# Nanobody variants against a Mesorhizobium antitoxin

The target is an antitoxin Xre/MbcA/ParS-like toxin-binding domain-containing protein from an unclassified Mesorhizobium.

Target sequence: MTLTTTESALRLERISTMANRVFGNHEKAQRWLRKRSRVLNDAPIDLLQSATGATLVEEELNRIGYGIVV

Starting nanobody, numbered sequentially along the chain: EVQLVESGGGLVQPGGSLRLSCAASGFTFSDNLMSWVRQAPGKGLEWIGRIDTGGITDYNPSLKSLVTISRDNSKNTLYLQMNSLRAEDTATYYCATLILDEDGYIKYYWGQGTTVTVSS

In silico complex, binder last:
Amino acid sequence: MTLTTTESALRLERISTMANRVFGNHEKAQRWLRKRSRVLNDAPIDLLQSATGATLVEEELNRIGYGIVV
Amino acid sequence: EVQLVESGGGLVQPGGSLRLSCAASGFTFSDNLMSWVRQAPGKGLEWIGRIDTGGITDYNPSLKSLVTISRDNSKNTLYLQMNSLRAEDTATYYCATLILDEDGYIKYYWGQGTTVTVSS
């Protein structure tokens, strides 16, 4: 339980850092994480409960950050 | 209305240097990541790099030694310094941003571009 809670906290920290870099500040990153994403069909923060969900969130952040060239 | 206006393009000899500017208006510049991209004639868009709100930059590895991105939040202006220019750097250069609105939608904005021609 403690280990599982620690893993989820580490995922949130890593994903929050990625989102801050994509969206520019903490407030926008937290807004995106908590709002249901049309692409992911869930709020990104809710997907971070699993490693698979976290990977989907990371992939989406990468797509957003490079969307200017797509 | 969001506006991005590039300037500073022109004709330059091989080996030369050029600094491009991007004037931003219609949004909070200091709160948004800024990017440079370019498009050579007949080619697709090529990502040059980005700079976040804290000044941290990330560059296309193939261009890293040739370019430097900076921003001046007090002037709402993004810069691209290019050095040692070559004929293959001939392109239209665009600044761009993404904006996350209050409803969670992501919107992308580009300027009209400024043309750099590297020719002997």

All structures and binding effects here are computed, not measured.

## The CDR3 loop

Is the effect of the nanobody change D101Q on affinity positive, negative, or null?

Prediction: Essentially null, so the starting design remains the parent. D101 makes a backbone hydrogen bond to target R31, whereas Q101 only grazes it. That bond appears dispensable.

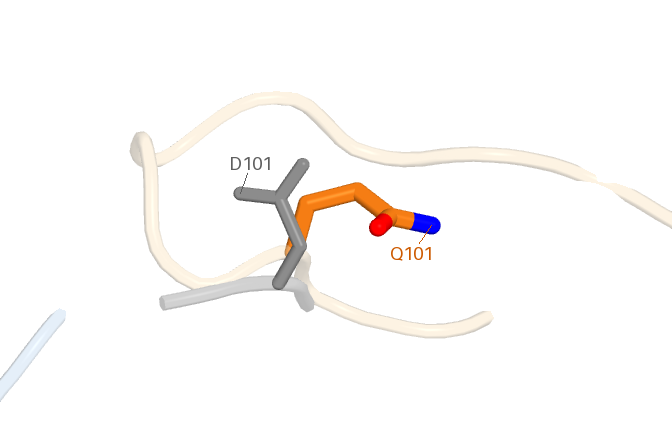
D101Q, with no target residue near enough to draw; close-ups show old side chains in gray, new ones in orange and target residues in blue. In every panel, a dashed line is a polar contact in that particular model; some don't hold up in repeat predictions, and the text doesn't count them.

If we make L98F, do we lose affinity?

Prediction: No, affinity is roughly kept, and the parent stays. L98 packs against target F23 and I64, and the larger ring also reaches V22. However, binder L33 leaves V22, and binder Y108 loses its hydrogen bond to the I64 backbone. Gains and losses may cancel.

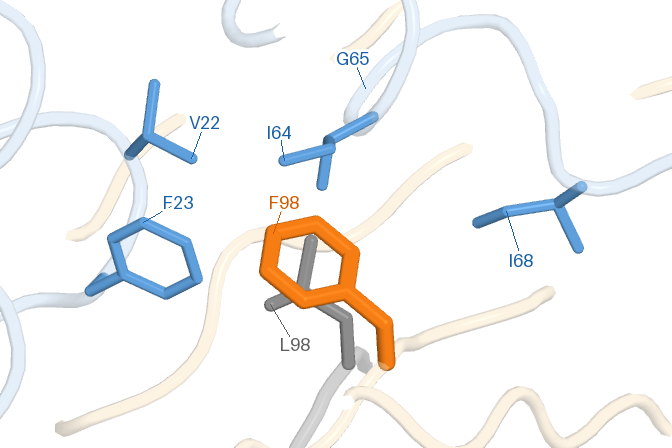
L98F with target V22, F23, I64, G65 and I68.

Claim: the G104V+Y105T variant is a better binder than the parent. Agree or disagree?

Prediction: Agree, it binds better and becomes the parent. G104 only brushes target K35, while V104 rests against R31, W32 and K35. Neither residue at binder position 105 makes a lasting contact, so the valine, covering a ring and two long side-chain stems, is a plausible cause, though this variant cannot separate the changes. Binder L33 also shifts from target V22 to F23 and G24, and binder R50 gains a hydrogen bond to the target R21 backbone.

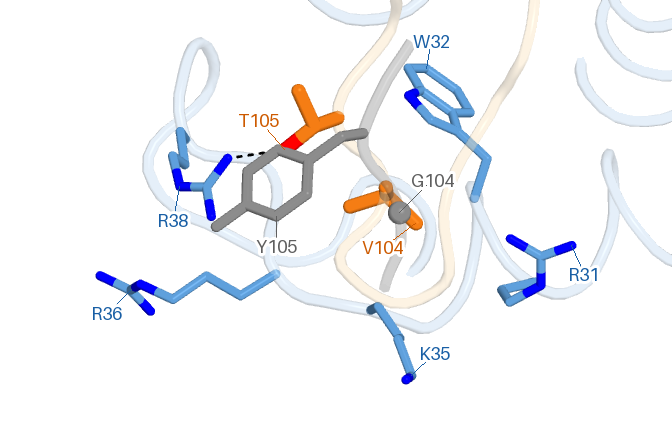
G104V+Y105T with target R31, W32, K35, R36 and R38.

Does D101K improve complementarity with the target?

Prediction: No, binding is about unchanged, and D101 is retained. Lysine keeps the backbone hydrogen bond to target R31, although binder L100 loses its own. Tolerance of a charge reversal suggests that the side chain at 101 contributes little.

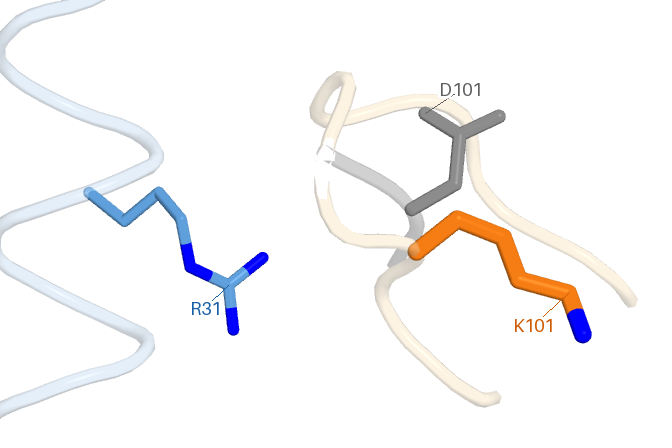
D101K beside target R31.

Does binding rise after I106M?

Prediction: No, it falls sharply, so I106 stays. Both residues contact target F23 and I64, but flexible methionine may fill this hydrophobic site less snugly than branched isoleucine. Other contacts rearrange too, with binder L33 losing target F23 and G24.

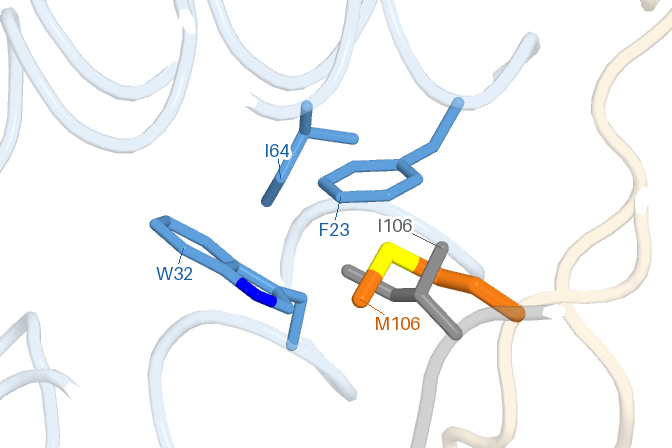
I106M with target F23, W32 and I64.

Does L100M undermine what the parent already does well?

Prediction: No, it keeps pace, without replacing the parent. Like leucine, methionine lies against target F23, K28 and W32. It adds packing with target R31, while the backbone hydrogen bonds from binder positions 100 and 101 to R31 disappear. This site seems more forgiving of shape than position 106.

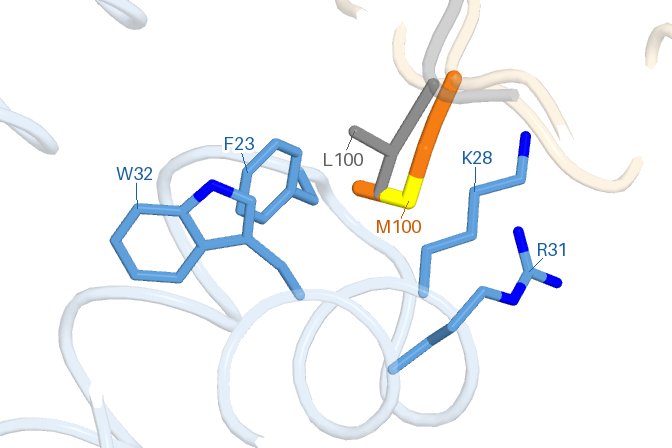
L100M with target F23, K28, R31 and W32.

## CDR2 and target R21

Is the effect of R50S on affinity positive, negative, or null?

Prediction: Positive, and this variant is the new parent. R50 hydrogen-bonds to the backbone of target R21, whereas serine has no persistent target contact. The two arginines sit close together in the starting design, so relief of charge repulsion may outweigh the lost bond. In the binder framework, V37 also takes over from W47 against target V69.

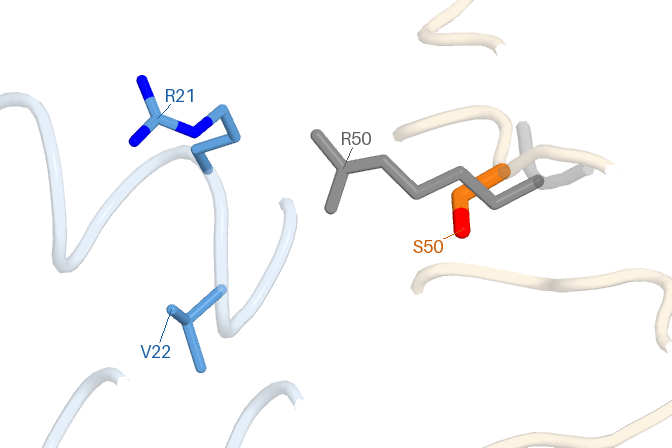
R50S with target R21 and V22.

## CDR3 and the target helices

If we make Y108G, do we lose affinity?

Prediction: Yes, affinity falls steeply, and the parent stands. Y108 covers target G67 and I68 and hydrogen-bonds to the I64 backbone. Glycine has no side chain to do this work, which probably explains the loss. The variant cannot be placed reliably on the target.

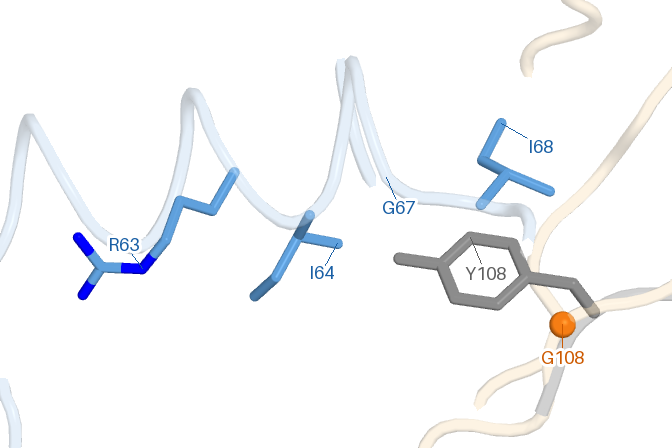
Y108G with target R63, I64, G67 and I68.

Claim: Y108W makes a better binder than the parent. Agree or disagree?

Prediction: Disagree; it binds far worse, so Y108 stays. Tryptophan preserves the contacts with target I64, G67 and I68. Despite some gains elsewhere, binder W110 loses its hydrogen bond to the target I68 backbone, and binder D101 loses its bond to target R31. The bulkier ring may push its neighbours out of place.

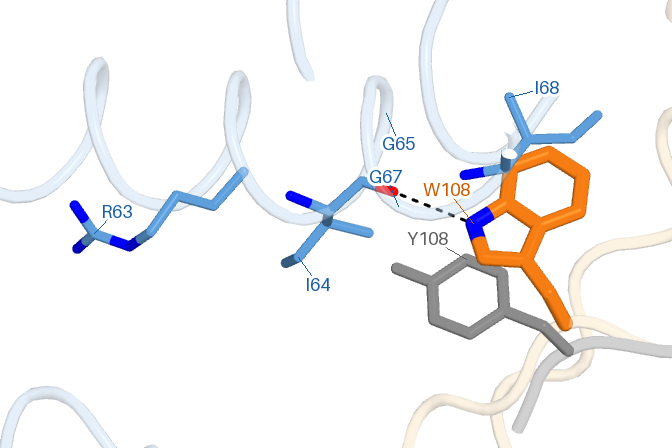
Y108W with target R63, I64, G65, G67 and I68.

Does D101E+I106M improve complementarity at the interface?

Prediction: No, binding worsens greatly, and neither change is kept. In the parent, D101 bonds to target R31 and I106 meets target F23 and I64; the variant has no trustworthy bound structure. I106M is the likelier cause, since it is damaging alone and position 101 tolerates other changes.

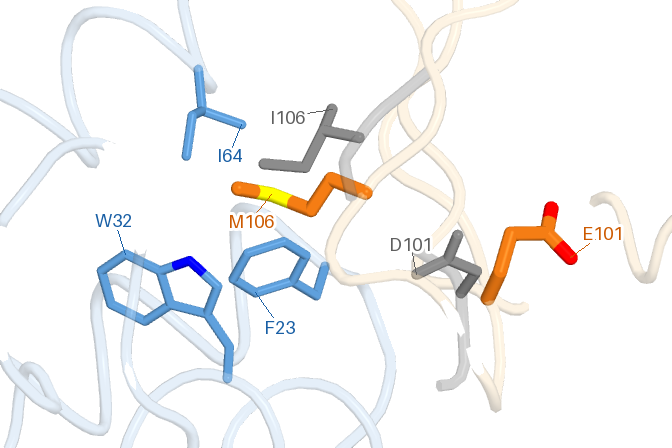
D101E+I106M with target F23, W32 and I64.

Does binding rise after V104G?

Prediction: No, it falls, so V104 stays. Packing against target R31, W32 and K35 shrinks to a glancing touch on K35, and binder E102 loses its backbone hydrogen bond to that lysine. Because binder T105 is unchanged, this variant isolates a contribution from the valine.

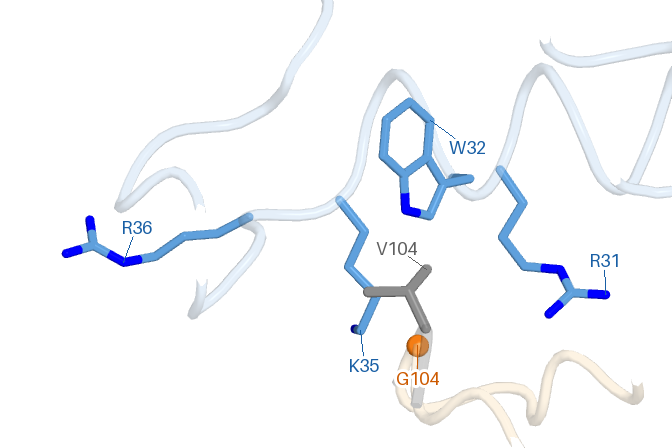
V104G with target R31, W32, K35 and R36.

## Across CDR2 and CDR3

Does D58Y+Y108D undermine the parent's hold on the target?

Prediction: Yes, severely, and both changes are dropped. D58 only skims target R21, while Y108 engages target I64, G67 and I68. No dependable model of the new complex emerges. Putting a charge in place of the ring is the probable fault, given the other changes at 108, but D58Y is not tested alone.

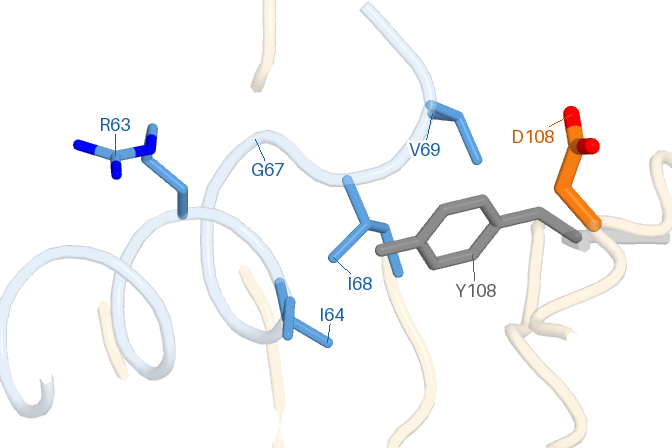
Y108D with target R63, I64, G67, I68 and V69.

Is the effect of T53S+I106L on affinity positive, negative, or null?

Prediction: Strongly negative, so the parent is retained. S53 keeps a hydrogen bond to the target G24 backbone but lacks threonine's backbone-to-backbone bond. L106 still meets target F23 and I64, while binder L33 loses F23. These modest differences do not readily explain so large a drop.

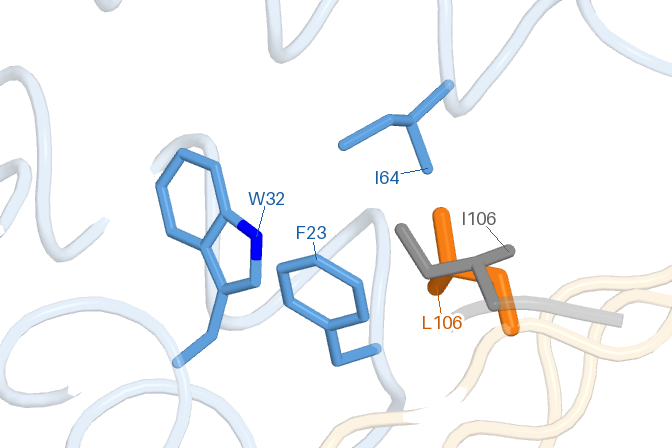
I106L with target F23, W32 and I64.

If we make T97Y+V104W, do we lose affinity?

Prediction: Yes, a great deal, and the parent stays. T97 scarcely reaches target I68, and V104 fits against target R31, W32 and K35. The variant's placement is too uncertain to assign contacts. Either large ring could crowd the interface or distort CDR3.

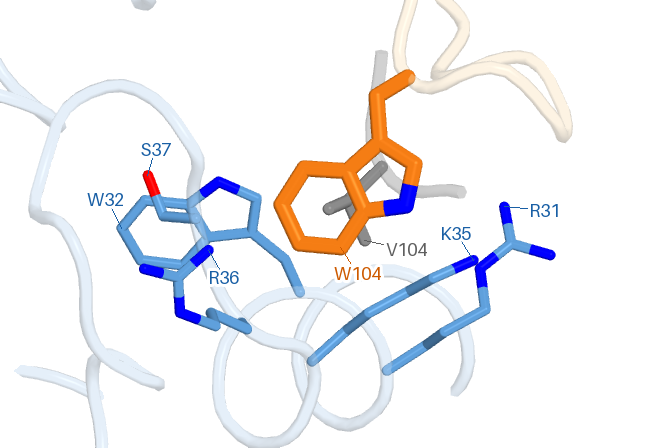
V104W with target R31, W32, K35, R36 and S37.

Claim: T53S alone gives a better binder than the parent. Agree or disagree?

Prediction: Agree, it binds better and is carried forward. Here serine preserves threonine's hydrogen bonding to target G24. Binder D58 gains a salt bridge with target R21, while binder L33 again loses target F23. Removing a methyl group may let CDR2 settle more comfortably. The result also points to I106L as the source of the loss in T53S+I106L.

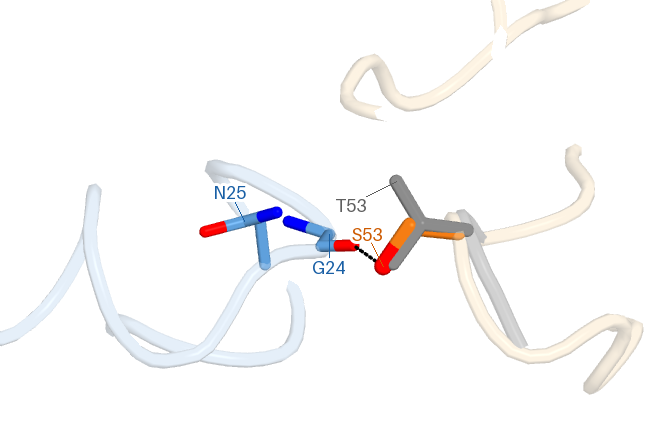
T53S with target G24 and N25.

Does A96V+D101K improve the fit to the target?

Prediction: No, binding worsens, and neither change is adopted. Position 96 still contacts target I68, and position 101 keeps its backbone bond to target R31. However, binder L33 moves from target G24 to G65 and Y66, and binder D31 loses its backbone bond to target N25. Since D101K alone is neutral in an earlier parent, valine's extra bulk may be shifting the interface.

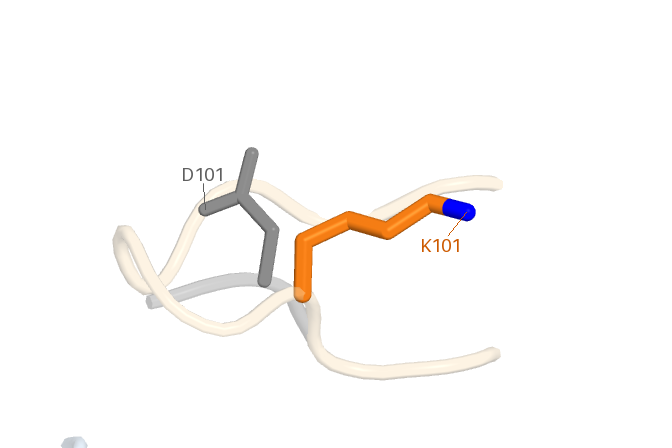
D101K, with no target residue near enough to draw.

## The whole interface

The best design carries R50S+T53S+G104V+Y105T and is predicted to bind far better than the start, with a confidently modelled interface.

Final sequence: EVQLVESGGGLVQPGGSLRLSCAASGFTFSDNLMSWVRQAPGKGLEWIGSIDSGGITDYNPSLKSLVTISRDNSKNTLYLQMNSLRAEDTATYYCATLILDEDVTIKYYWGQGTTVTVSS

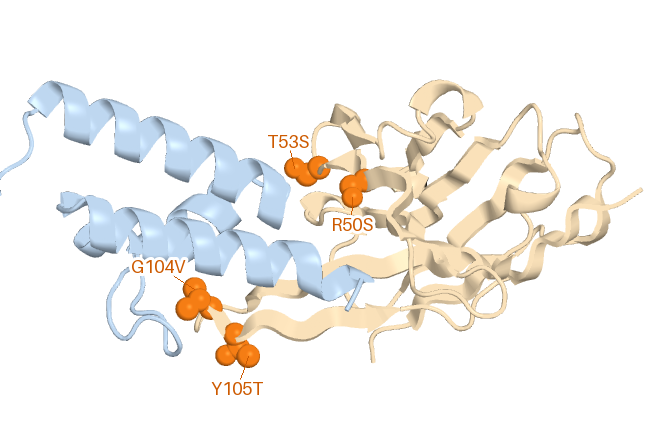
The final complex, with the target in pale blue, the binder in pale orange and side chains that differ from the start as orange spheres.

The predictions favor a closely fitted hydrophobic CDR3. Binder L98, L100 and I106 gather around target F23, and binder A96, Y108 and W110 around target I68, while framework V37 and L45 cover target V69. Isoleucine at 106 and tyrosine at 108 are preferred over every alternative tried, even similar ones. Position 104 favors a compact valine against target R31, W32 and K35. There is more freedom at 98, which accepts phenylalanine, at 100, which accepts methionine, and at 101, which accepts either charge.

In CDR2, the predictions favor small polar side chains: serine at 53 to bond with target G24, and serine in place of arginine at 50, near target R21. They argue against reshaping 106 or 108 or removing the side chain at 104 and, less certainly, against adding bulk at 96, 97 or 104.